Researcher: The target is a bacterial ABC transporter Uup C-terminal domain-containing protein.

Target sequence: MSVQNEMRRVKKTNLEHSARRLRMEIESLAQTISINLDCGLKNPEELPVNEVDSQWDELKSKWADLNVTLAEIKRLEAELT

Starting minibinder: MSARELVAKAFRMFQRVIRDLESYDPEEFERLVREVERYAAEEPLPLAVRVLRRHVEMIRELVS

Modeller: All structures and binding effects here are computed rather than measured.

Researcher: Is R4L+L21V+H55Y expected to keep, gain or lose binding? In the binder, helix 1's R4 has no steady contact, loop residue L21 touches target W63, and helix 3's H55 rests on target L37.

Modeller: Likely to gain a great deal, so this design becomes the baseline. Y55 keeps the packing and adds a hydrogen bond to target S34, V21 still meets target W63, and L4 has no regular partner. Tyrosine's longer reach may explain the gain, though no edit is isolated.

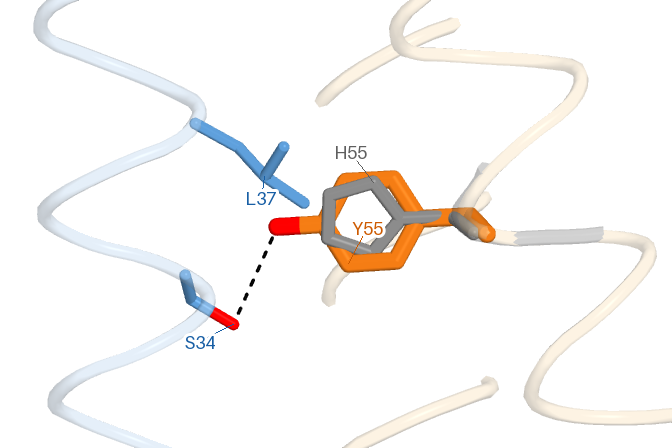
H55Y beside target S34 and L37, with the old side chain gray, the new one orange and target residues blue. Throughout, dashed lines are the polar contacts of just the one model drawn; the text goes by what most predictions agree on, which may be fewer bonds.

Researcher: What would F11Y+F14N do to binding? On helix 1, F11 lies against target S34, and F14 against target A30 and W56.

Modeller: Probably weaken it greatly, so the baseline stays. No reliable pose emerges. Small, polar asparagine may be unable to replace a ring on that nonpolar patch.

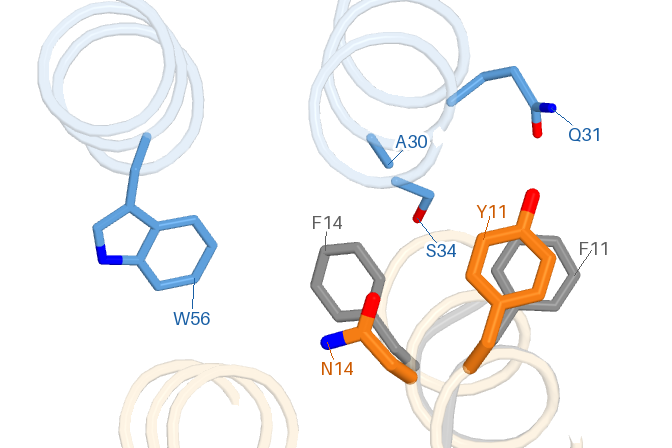
F11Y+F14N overlaid on the baseline pose, near target A30, S34 and W56.

Researcher: Is V17Q+L47N+R54V an improvement? Helix 1's V17 grazes target W63. On helix 3, L47 touches target G40 and P44, while R54 leans on target L37 and forms a salt bridge with target D53.

Modeller: No, a large predicted regression. N47 hydrogen-bonds to the backbone of target G40 and L41 and packs against target L41 and P44. Q17 still grazes target W63, which binder I18 now reaches. V54 keeps target L37 but loses the salt bridge, which may outweigh the additions.

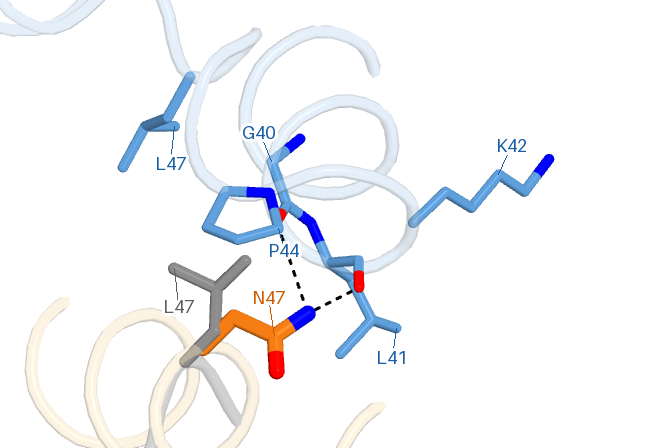
L47N beside target G40, L41 and P44.

Researcher: If we make I18K+R19E+M58R, do we lose affinity? On helix 1, I18 nestles among target I26, E27, A30 and L59, and R19 touches that same E27. Helix 3's M58 covers target I33 and W56.

Modeller: Yes, predicted affinity falls sharply, with no dependable pose. Charges at two largely nonpolar sites, plus an acid beside target E27, are plausible causes.

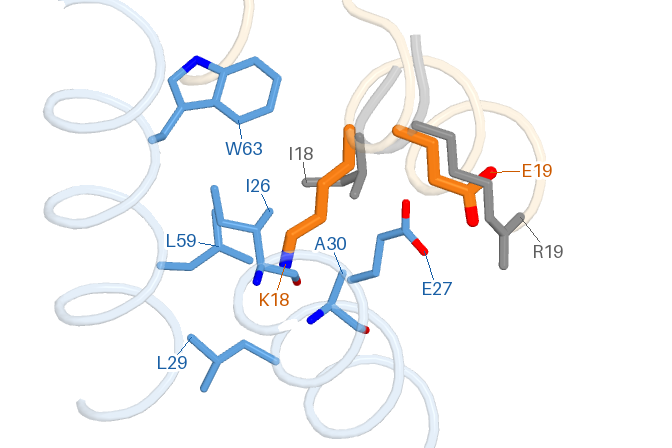
I18K+R19E overlaid on the baseline pose, near target I26, E27, A30 and L59.

Researcher: Does V17M+I18M+R54L hurt binding? It alters the light touch on target W63, the packing around target I26 and A30, and the bridge to target D53.

Modeller: Yes, it hurts modelled binding badly, and the pose changes. M18 meets target R23 and W63, L54 meets target W56 and L59, and M17 has no stable contact. The old side chains may have held the helices in register.

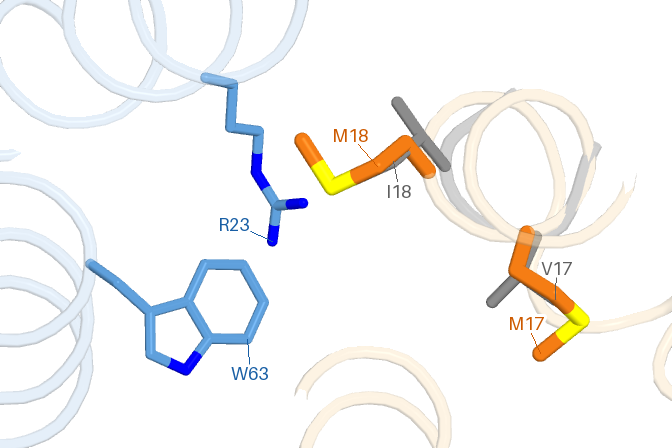
V17M+I18M near target R23 and W63, with the old binder overlaid on the new pose.

Researcher: Should P26A+Y55M keep, gain or lose binding? Helix 2's P26 makes no lasting contact, while Y55 engages target S34 and L37.

Modeller: Likely to lose heavily, with no trustworthy placement. Methionine lacks tyrosine's ring and hydroxyl, though replacing proline could also affect the fold.

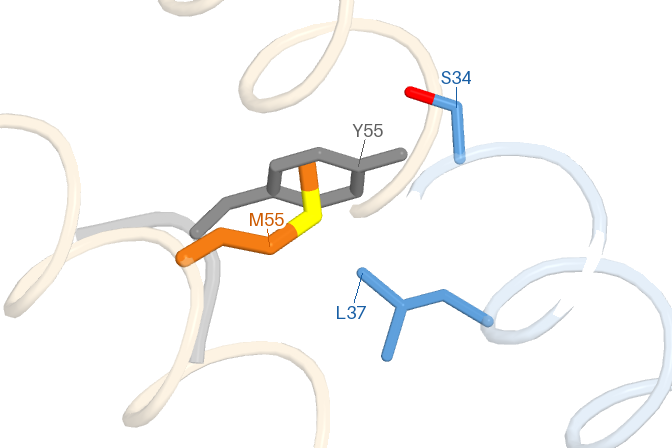
Y55M beside target S34 and L37.

Researcher: What would you expect from Y55H+L62I? It restores histidine beside target L37, while helix 3's L62 packs against target W56 and W63, with a backbone hydrogen bond to the latter.

Modeller: Probably much weaker binding. The pose is uncertain. Histidine may forfeit the bond to target S34, and isoleucine's branching may fit the tryptophans poorly.

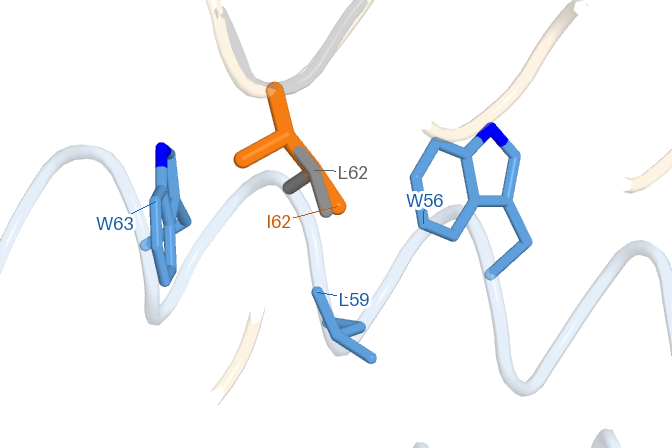
L62I overlaid on the baseline pose, near target W56 and W63.

Researcher: Does R50M+R54L improve binding? Helix 3's R50 brushes target L47 and V49, and R54 pairs with target D53.

Modeller: No, the prediction is far worse, without a settled pose. Leucine cannot pair with aspartate, which again suggests that the charge matters.

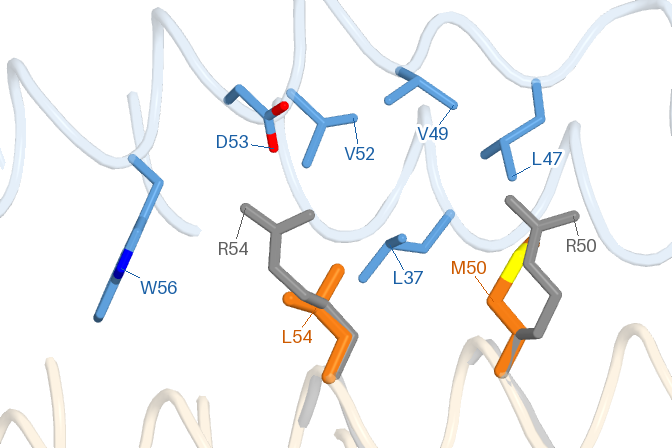
R50M+R54L overlaid on the baseline pose, near target L37, L47, V49 and D53.

Researcher: Do we lose affinity with I18T+Y55G? I18 fills the patch around target I26 and L59, and Y55 spans target S34 and L37.

Modeller: Yes, computed affinity drops steeply, and no convincing complex forms. Both edits remove packing surface, and glycine may also loosen helix 3.

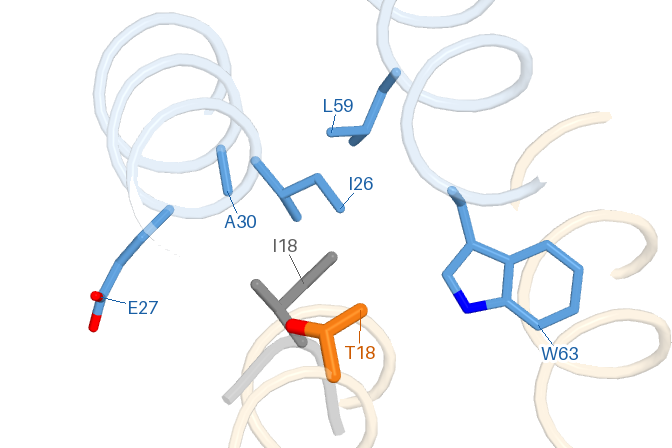
I18T among target I26, E27, A30 and L59.

Researcher: Does F11Y+Q15E+E61A hurt? F11 touches target S34, and helix 1's Q15 hydrogen-bonds to that serine and target A30's backbone. Helix 3's E61 rests on target W56 and pairs with target K60.

Modeller: Yes, predicted binding suffers severely, with no clear pose. Glutamate cannot donate hydrogen bonds as glutamine does, and alanine cannot form a salt bridge; either could contribute.

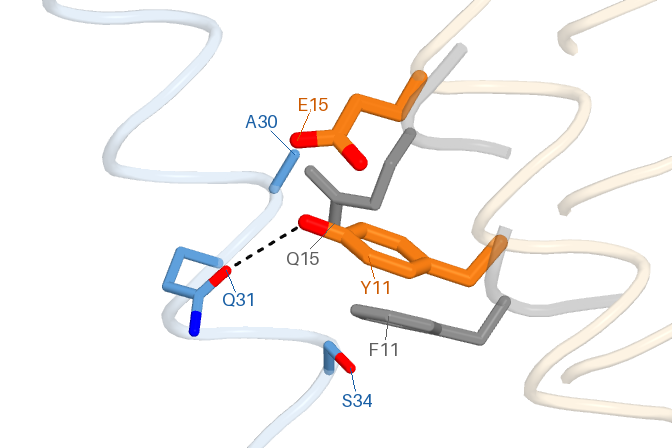
F11Y+Q15E beside target A30, Q31 and S34.

Researcher: Would F11I+L47F+Y55N keep, gain or lose binding? F11 and Y55 share target S34, Y55 also covers target L37, and binder L47 meets target G40 and P44.

Modeller: Likely to lose a lot. F47 adds target L41, and binder L4, Q15 and I18 gain packing. But I11 only skims target S34 and D38, N55 only skims target L37, and binder V51 and R54 lose packing on target L41 and L37 respectively. The additions apparently cannot replace the central rings.

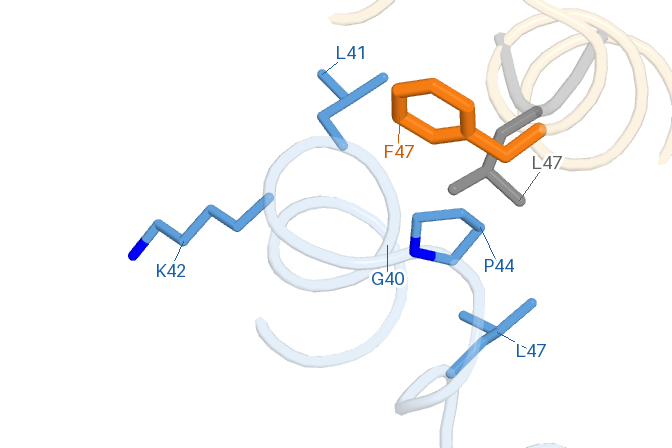
L47F beside target G40, L41 and P44.

Researcher: How would R54I+M58A affect binding? R54 contacts target L37 and D53, and M58 contacts target I33 and W56.

Modeller: Probably weaken it drastically. The binder finds no firm position. Isoleucine cannot keep the salt bridge, and alanine likely leaves a hollow.

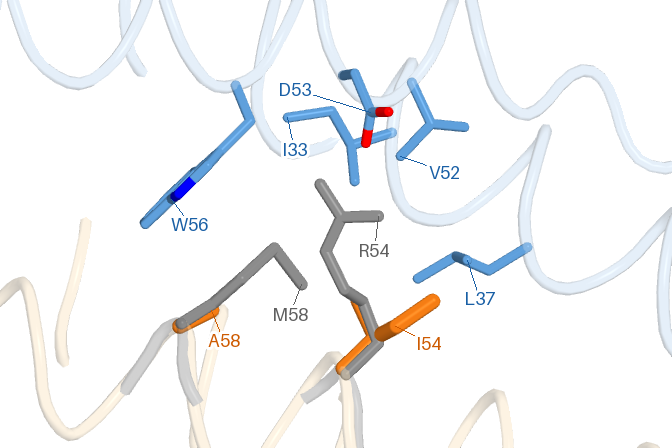
R54I+M58A overlaid on the baseline pose, near target I33, L37, D53 and W56.

Researcher: Is F14W+R54M an improvement? F14 sits against target A30 and W56, and R54 bridges to target D53.

Modeller: No, a major predicted regression, with the pose unresolved. Tryptophan might crowd the site, but the lost charge could be enough.

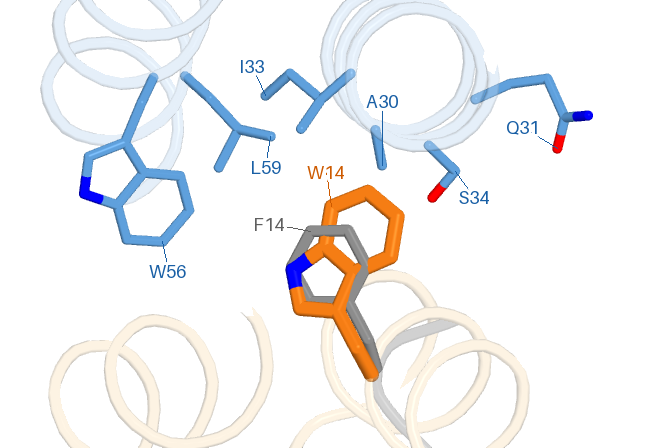
F14W overlaid on the baseline pose, near target A30, I33 and W56.

Researcher: Does F11Y+V51K+R54E cost affinity? F11 touches target S34, helix 3's V51 touches target L41, and R54 pairs with target D53.

Modeller: Yes, expected affinity plunges, with no credible pose. E54 may repel the aspartate, and K51 would put charge against leucine. F11Y's share is unknown.

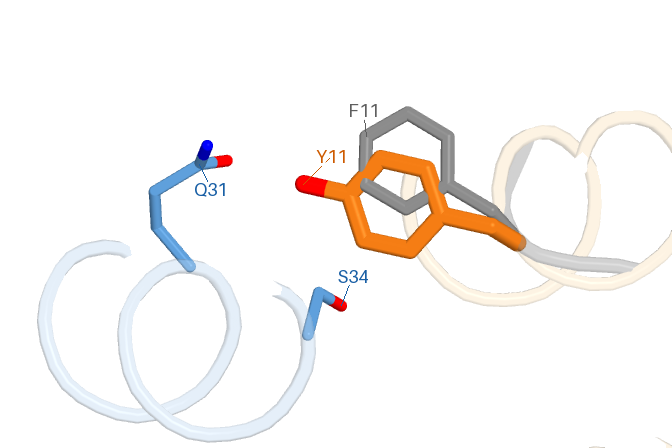
F11Y overlaid on the baseline pose, near target Q31 and S34.

Researcher: Does V21T+L47I hurt binding? Loop residue V21 rests on target W63, and binder L47 on target G40 and P44.

Modeller: Yes, modelled binding is far poorer. T21 only grazes target W63, I47 touches target P44 and L47, and binder R54 slips off target L37. Even conservative edits may disturb the packing at the interface's ends.

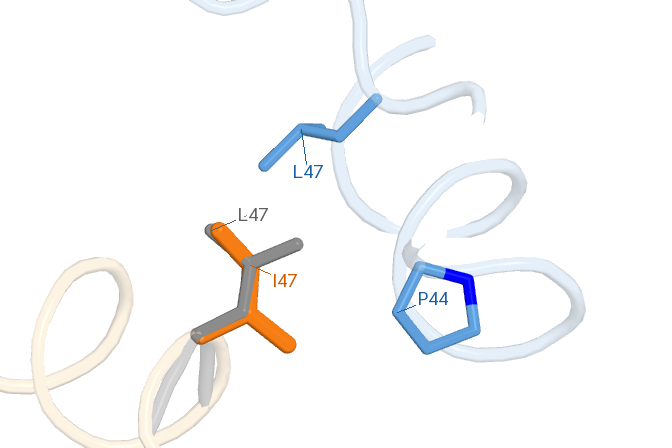
L47I near target P44 and L47, with the old binder overlaid on the new pose.

Researcher: Is L45S+P46S expected to keep, gain or lose binding? Both residues sit in the loop before helix 3, without steady target contact.

Modeller: Likely to gain, making this the new baseline. Neither serine engages the target, but binder R50 now packs against target L47. The altered loop may let helix 3 settle better, though contacts alone don't establish why.

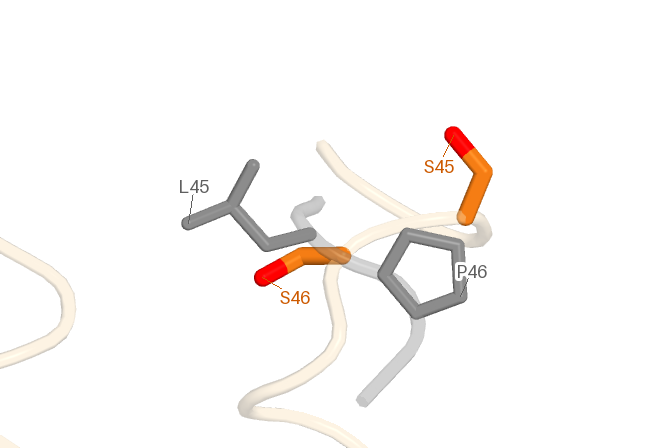
L45S+P46S with the old binder overlaid on the new pose and no target residue close enough to draw.

Researcher: What would R50W+L62T do to binding? R50 lies against target L47, and L62 against target W56 and W63.

Modeller: Probably weaken it greatly, so the baseline stands. No reliable pose appears. Threonine may cover the tryptophans poorly, and W50 may be too bulky.

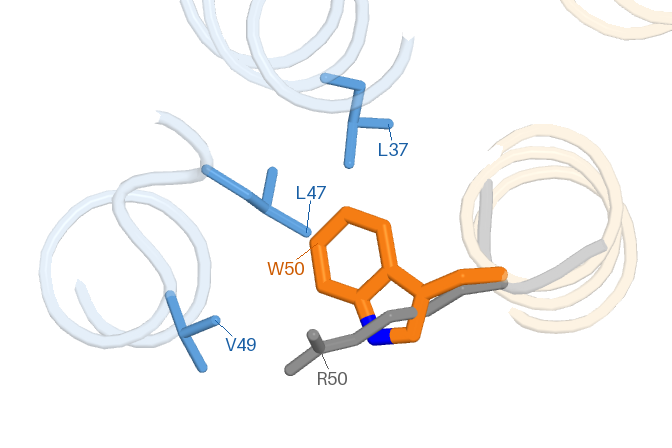
R50W overlaid on the baseline pose, near target L37, L47 and V49.

Researcher: Which design is best overall?

Modeller: R4L+L21V+L45S+P46S+H55Y, which has a confidently modelled interface and is predicted to bind far better than the start.

Its sequence: MSALELVAKAFRMFQRVIRDVESYDPEEFERLVREVERYAAEEPSSLAVRVLRRYVEMIRELVS

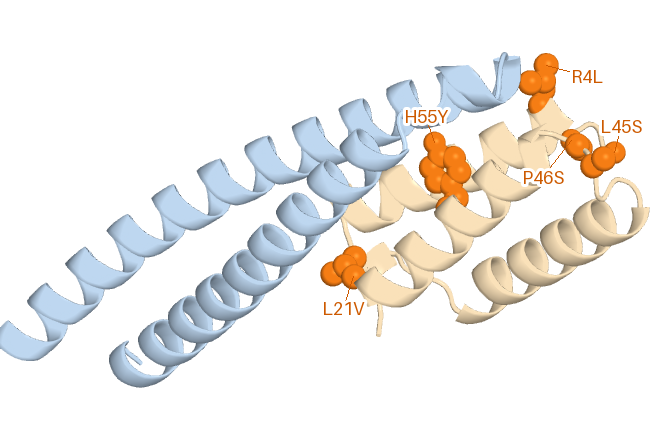
The final complex, with the target pale blue, the binder pale orange and side chains changed from the start as orange spheres.

Researcher: What does this target want from a binder?

Modeller: The predictions favor nonpolar packing along two helices. On helix 1, V7 meets target L41, aromatic F11 and F14 cover target S34, A30 and W56, and I18 fills the patch by target I26 and L59. Loop residue V21 touches target W63. On helix 3, L47 and V51 cover target P44, L41 and L37, while M58 and L62 cover target I33, W56 and W63.

They also favor matched polar partners: Q15 and Y55 hydrogen-bonding to target S34, positive R54 facing target D53, and negative E61 facing target K60. Serines suit the loop before helix 3.

Because the edits come in groups, these preferences are inferences. The predictions argue against putting charged or smaller polar residues at the nonpolar sites, removing R54's charge or replacing Y55, even when new contacts appear elsewhere.